The target is an ASCH domain-containing protein from Alteromonadales: MQPLNNQTEIALLISDFNKETDQAISSLPAWYFCDNEIDANDCAQLVLQKVKTATTSSLYWFEHNNEALPQVGDLNIFTNWQGKPLGIIETTDVTITPYNEITAAYAALEGEGDKSLAYWNKVHWAYYQRELADTPFQCNKTMPLVCERFKLIFTAAHPLQTRATNEK

The starting binder is a 119-residue nanobody (VHH): QLQLVESGGGLVQPGGSLRLSCEASGFTFPPDFMGWYRQAPGKQRELVAFISSGGSPLYADSVKGRFTISRDNAKNTVYLQMNSLRPEDTAIYYCAAYDTSGGRLYRYWGKGTPVTVSS

Folding the sequences together gives this model.
Amino acid sequence: MQPLNNQTEIALLISDFNKETDQAISSLPAWYFCDNEIDANDCAQLVLQKVKTATTSSLYWFEHNNEALPQVGDLNIFTNWQGKPLGIIETTDVTITPYNEITAAYAALEGEGDKSLAYWNKVHWAYYQRELADTPFQCNKTMPLVCERFKLIFTAAHPLQTRATNEK
Amino acid sequence: QLQLVESGGGLVQPGGSLRLSCEASGFTFPPDFMGWYRQAPGKQRELVAFISSGGSPLYADSVKGRFTISRDNAKNTVYLQMNSLRPEDTAIYYCAAYDTSGGRLYRYWGKGTPVTVSS
Repeated sequence: MQPLNNQTEIALLISDFNKETDQAISSLPAWYFCDNEIDANDCAQLVLQKVKTATTSSLYWFEHNNEALPQVGDLNIFTNWQGKPLGIIETTDVTITPYNEITAAYAALEGEGDKSLAYWNKVHWAYYQRELADTPFQCNKTMPLVCERFKLIFTAAHPLQTRATNEK
Repeated sequence: QLQLVESGGGLVQPGGSLRLSCEASGFTFPPDFMGWYRQAPGKQRELVAFISSGGSPLYADSVKGRFTISRDNAKNTVYLQMNSLRPEDTAIYYCAAYDTSGGRLYRYWGKGTPVTVSS
């Protein structure tokens, strides 16, 4: 459930998008990346900079949470950790790949750290261990990963009101 | 048109063995992953084993060492050899396939095959 204080900003983002693209979308999913504040905010900034153009979830996450698999053409609002909408991404490619077959080229699309496969492995292995900790499934080097590529198609116009008050 | 058909379920005593098969029909290329989930009465469906088209298997901890998954890409068929069966393995076993076509990921389910382990 989205925080109540962000629902107005989400509705405004959708309204602005509809006006710009001549569409009539009533709602879009909104979510943040990762599972903690620092990583979620870092990933969101990388998407805004168009450095991050991929995200990778375990197949188990979708099946355990009864989430629909991503599809090409899906539009999603991504947020910061607090749920403030920052933009809209469009899914452009979805594949499924064993963990140990993730390539350096794909890892670089996630844009994290030094963009290396080594960095990707370190942070994603730790992430999947946390994700699966309360499940009967353990991390496995051959587990299926849902590899989603996307593009940033719309950026929220956000006033700097919180930054302006904090900069003093 | 695209179908997953399971077979090989049944009633078996503890310590016994069963071999499940799942044939995938209507696919132009072997699915990227095939495998098995199971669901016992009153419980959530859980992952049992999957195998990639390249032959890389994975197993839930509860079945590791007892179950072996394999696939025959020429027949688009996945097999689950279940040894040392226990009463807690009693469930409906569902075949699943995951396949990418045109950059899209598709999920398919079989109808399920019941496995009962009891004395």

Numbering is sequential along each chain and follows no antibody scheme. The site centres on target strands that expose V94, T95, I96, P98 and P144, flanked by a helix carrying L59 and E63 and by loops carrying L69, V72, F137 and T142. The binder's CDR3 runs along target V94 and reaches the helix, its CDR1 covers I96, and its CDR2 and nearby framework meet the loop around F137. All structures and all shifts in binding described here are computed from predicted interfaces, and none is measured. Each candidate is made from the best design so far, the template, and compared with it.

Candidate G103M, assessed against the target, shows a large loss in predicted affinity. In the template, this CDR3 glycine forms a backbone hydrogen bond with the backbone of target V94. With methionine there, the binder cannot be placed reliably. So close an approach may leave no room for a long side chain, or the loop may need a conformation that favors glycine.

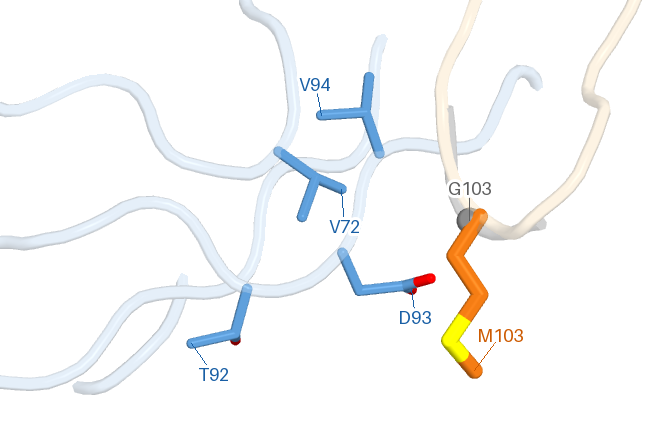
G103M beside target V72, T92, D93 and V94, with the old side chain gray, the new one orange and target residues blue. In every panel, a dashed line is a polar contact in that particular model; the text follows the consensus of the predictions, so the two can differ.

The R104S variant of the binder is predicted to lose affinity. The CDR3 arginine hydrogen bonds to target Q71 and rests against V72, whereas serine bonds only to the V72 backbone. Contacts appear elsewhere, but binder R107 also slips off target L69. The short side chain probably cannot replace the reach and packing surface of arginine.

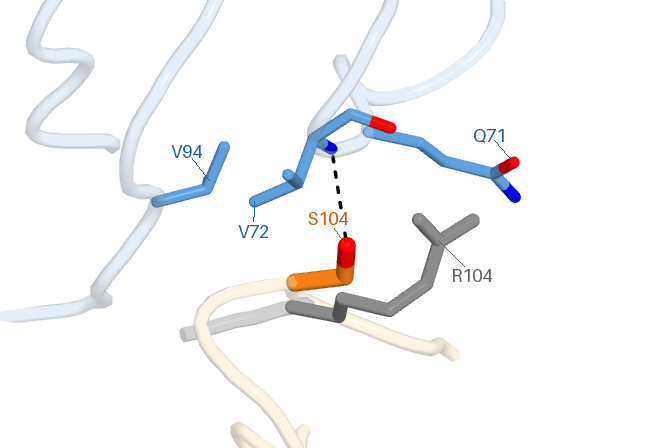
R104S with target Q71, V72 and V94.

Should the binder carry D32M, its affinity is expected to fall sharply. The CDR1 aspartate lies against target I96, and the methionine variant yields no dependable complex. A hydrophobic side chain might seem a natural partner for isoleucine, so that contact alone does not explain the result.

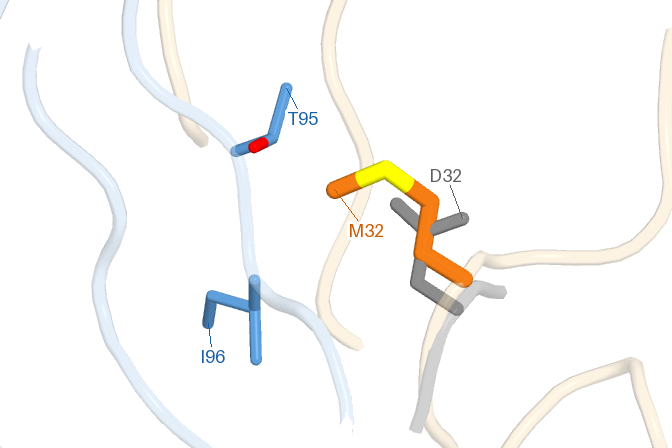
D32M with target T95 and I96.

For F50N, modelled binding deteriorates greatly relative to the template. The CDR2 phenylalanine sits on L59 of the target helix, and with asparagine the binding arrangement becomes uncertain. A small polar amide is presumably a poor substitute for a ring covering a leucine.

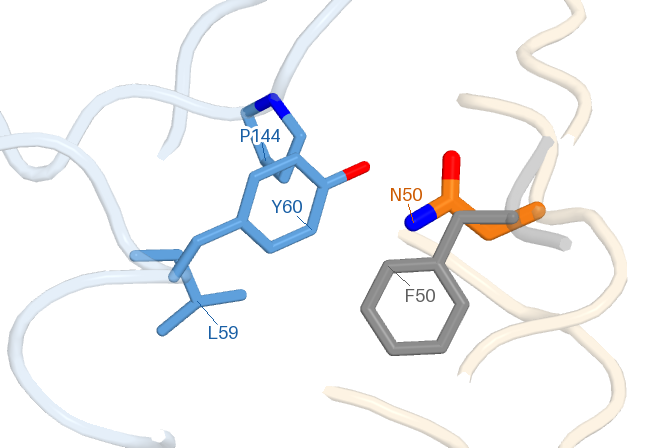
F50N with target L59, Y60 and P144.

The computed binding call for S52D is a large loss. This CDR2 serine only grazes target P98, and the variant has no trustworthy placement. Aspartate adds bulk and a negative charge in the vicinity of target E101, either of which could be responsible.

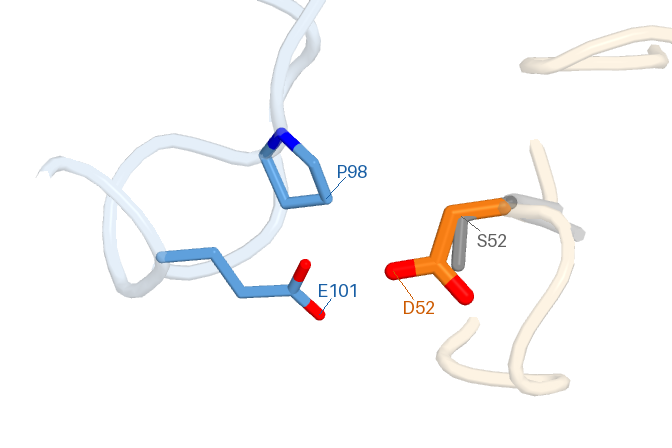
S52D laid onto the template's pose, with target P98 and E101.

It would seem that T100N leaves predicted affinity higher. Like threonine, the CDR3 asparagine lies against target T95, but it also hydrogen bonds to the backbone of I96. Its amide reaches farther than the threonine hydroxyl, which plausibly suits an exposed strand backbone. Elsewhere, binder Y37 gains a hydrogen bond to target E63, and binder L58 and A60 settle against target Y60 and F137. Binder D32, P57 and L58 loosen from target I96, T142 and M143, respectively. T100N enters the template.

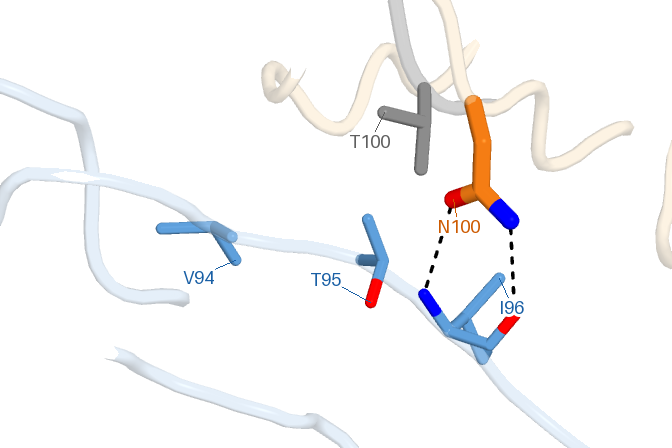
T100N with target V94, T95 and I96.

Candidate G103M, assessed on this new template, again shows a large loss in predicted affinity. Glycine still pairs with the target V94 backbone, and methionine again leaves the complex unresolved. The added bond at binder N100 does not appear to relax the constraint.

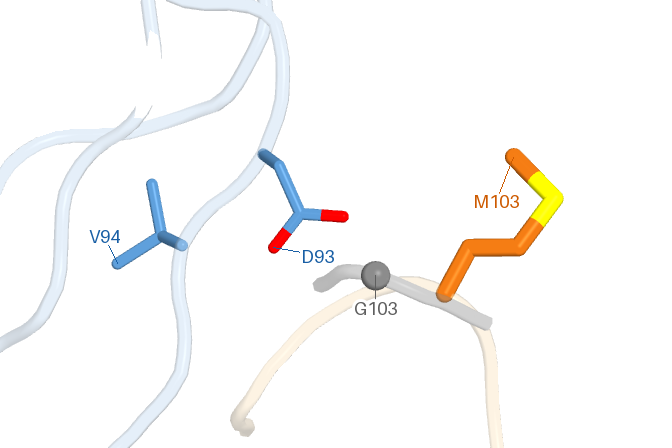
G103M laid onto the template's pose, with target D93 and V94.

The R107K variant loses much of its predicted affinity. The CDR3 arginine forms a salt bridge with target E63 and leans on L69. Lysine retains the bridge but gives up the leucine contact, suggesting that the broad, flat guanidinium group supplies a fit that charge alone does not.

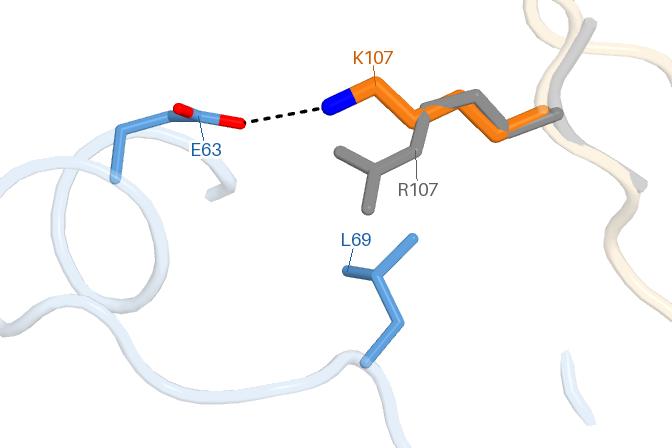
R107K with target E63 and L69.

Should the binder carry D32E, its affinity is expected to rise. Aspartate now only brushes target I96, while glutamate, one methylene longer, packs against it. The change also brings the carboxylate near the like charge of target E101, a cost that the closer fit may outweigh. D32E joins T100N in the template.

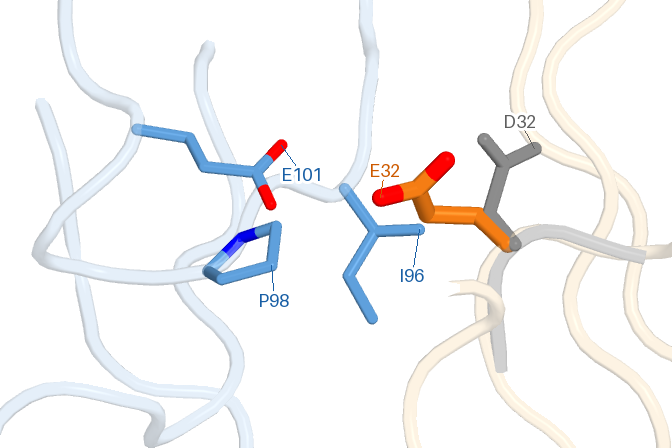
D32E with target I96, P98 and E101.

For F33V, modelled binding deteriorates severely. The CDR1 phenylalanine spans target I96, P98 and P144. Valine keeps I96 and P144 but misses P98, and binder L58 also loses target P144. New contacts, including a hydrogen bond from binder Y98 to target E63, do not compensate. This nonpolar patch seems too wide for valine.

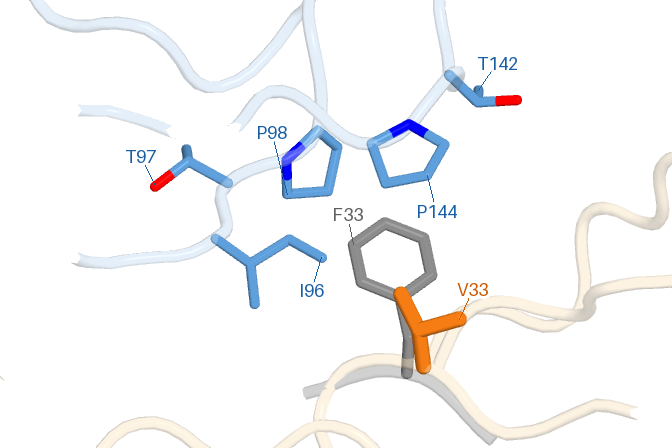
F33V with target I96, T97, P98, T142 and P144.

The computed binding call for Y98R is a large loss. The CDR3 tyrosine nestles among target L59, L69 and I96, and no reliable complex emerges with arginine. The likely problem is putting a charge where an aromatic ring covers hydrophobic side chains, even with target E63 nearby.

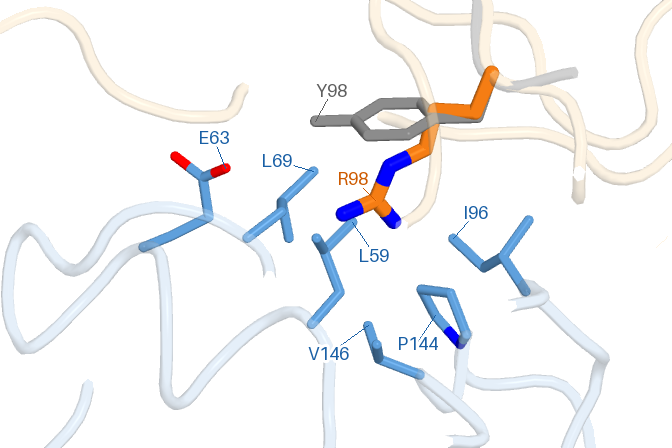
Y98R laid onto the template's pose, with target L59, E63, L69, I96, P144 and V146.

It would seem that F33I leaves predicted affinity far lower. Isoleucine, like valine, touches target I96 and P144 without reaching P98, and binder L58 again parts from target P144. Together, these candidates suggest that the position needs the breadth of a ring as well as hydrophobicity.

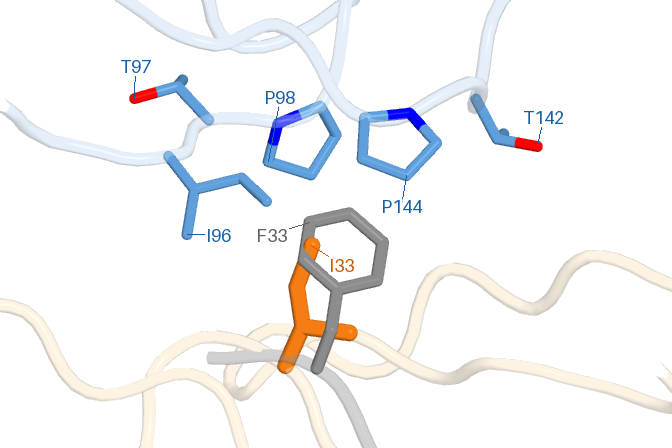
F33I with target I96, T97, P98, T142 and P144.

Candidate L58N shows a gain in predicted affinity. The CDR2 leucine rests against target Y60 and P144. Asparagine instead hydrogen bonds to target Y60, N140 and the T142 backbone. An amide can both donate and accept hydrogen bonds, which probably matches this polar edge better. Binder D61 also gains a hydrogen bond to target Q138, while binder E32 eases away from target I96 and E101. The template becomes D32E/L58N/T100N.

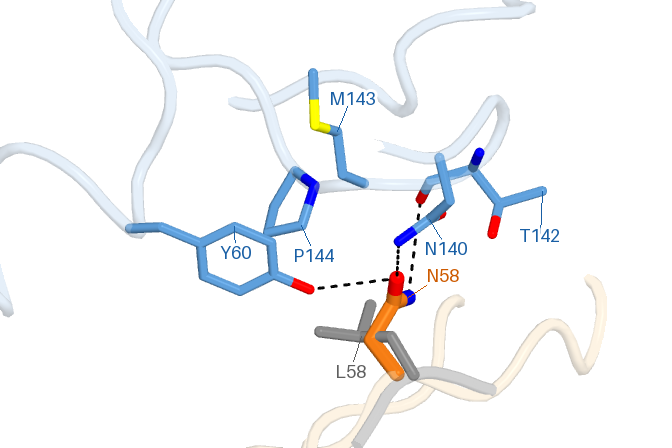
L58N with target Y60, N140, T142, M143 and P144.

The N100T variant, which restores the starting residue, is predicted to lose a great deal of affinity. Threonine keeps the contact with target T95 but lacks the hydrogen bond to the I96 backbone. No other contact shifts, strengthening the inference that this bond is what makes asparagine valuable.

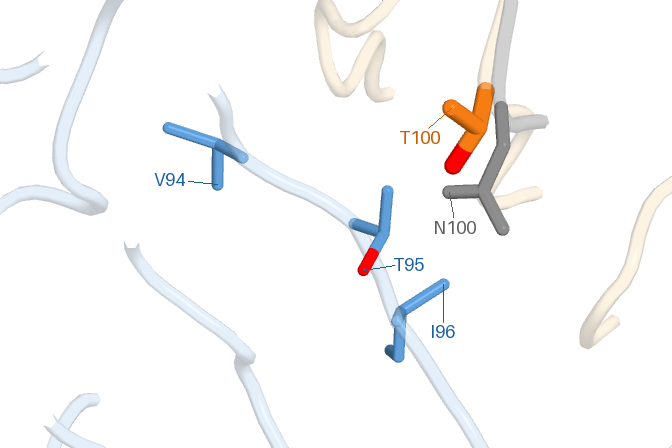
N100T with target V94, T95 and I96.

Should the binder carry Y59N, its affinity is expected to hold roughly steady. The CDR2 tyrosine only skims target F137, and asparagine is similarly marginal against P136 and F137. Binder F50 picks up target P144 without evident benefit, and the template keeps tyrosine.

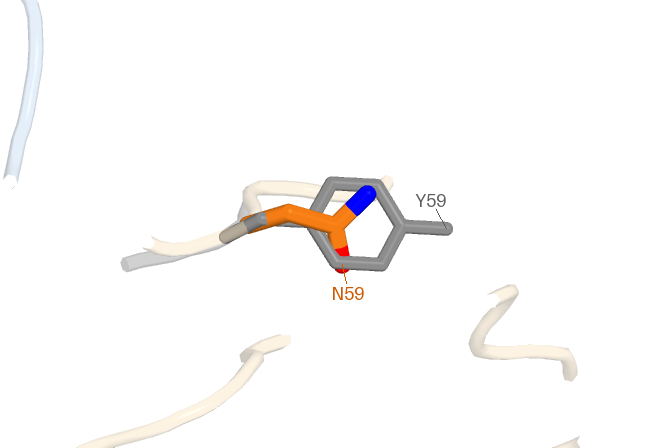
Y59N, with no target residue close enough to be drawn.

For E32R, modelled binding deteriorates. Glutamate makes only glancing contact with target I96 in this template, while arginine forms a salt bridge with target E101. The contacts do not explain the loss. Given the methionine result as well, the position may favor an acid for reasons beyond direct pairing.

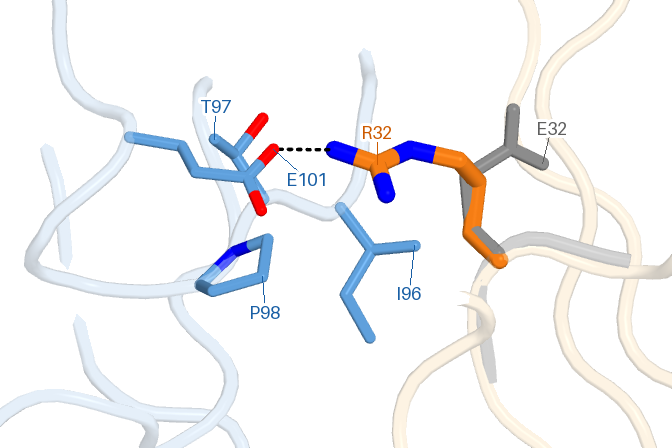
E32R with target I96, T97, P98 and E101.

The computed binding call for Y59W is essentially no change. Tyrosine grazes target F137, and tryptophan does little more at P136 and F137. Binder E32 and N58 gain packing against target I96 and Y60, but the template stands. With both smaller and larger residues tolerated, this side chain probably lies outside the working interface.

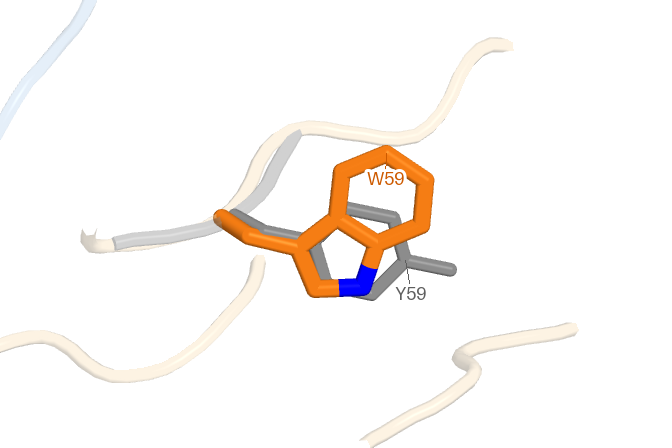
Y59W, with no target residue close enough to be drawn.

It would seem that N100L leaves predicted affinity far lower. Asparagine touches target T95 and bonds to the I96 backbone, whereas the leucine variant cannot be positioned with confidence. Leucine has a similar shape but no polar group, which again points to the hydrogen bond.

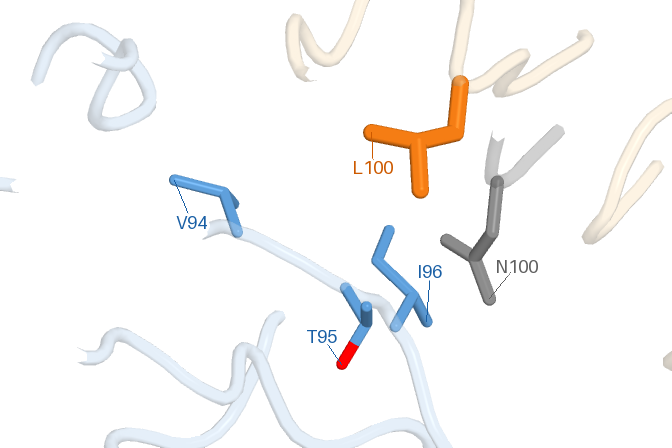
N100L with target V94, T95 and I96.

The best design is D32E/L58N/T100N, which has a confidently modelled interface and is predicted to bind far better than the start: QLQLVESGGGLVQPGGSLRLSCEASGFTFPPEFMGWYRQAPGKQRELVAFISSGGSPNYADSVKGRFTISRDNAKNTVYLQMNSLRPEDTAIYYCAAYDNSGGRLYRYWGKGTPVTVSS

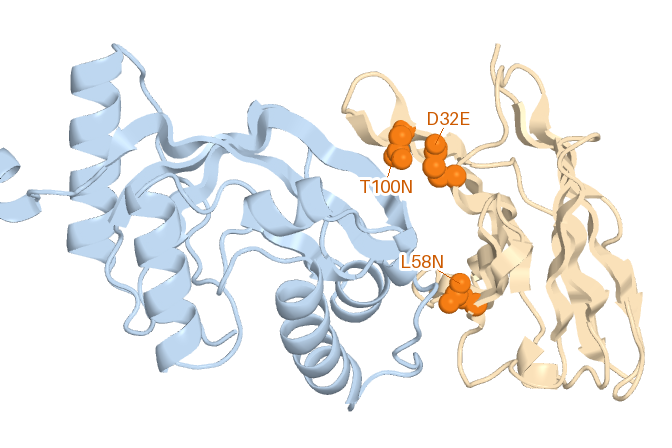
The final complex, with the target pale blue, the binder pale orange and the side chains changed by D32E/L58N/T100N as orange spheres.

The predictions favor a binder with aromatic rings over the target's nonpolar centre: F33 across target I96, P98 and P144, F50 on target L59, and Y98 between target L59 and I96. Around that centre they favor amides that reach the target backbone, with N100 bonding to I96 and N58 to T142, as well as to target Y60 and N140. In CDR3 they favor glycine at 103 against target V94, arginine at 104 against target V72, and arginine at 107 for target E63 and L69. Binder L105 and framework residues Y37, L47, A60 and D61 also make contact, though no candidate tests them.

Glutamate is the preferred residue among those tried at binder position 32, for reasons that remain unclear, and position 59 appears tolerant. The predictions argue against replacing the central rings with smaller or charged side chains, adding bulk at 103, placing an acid at 52, shortening either CDR3 arginine or giving up the amide at 100.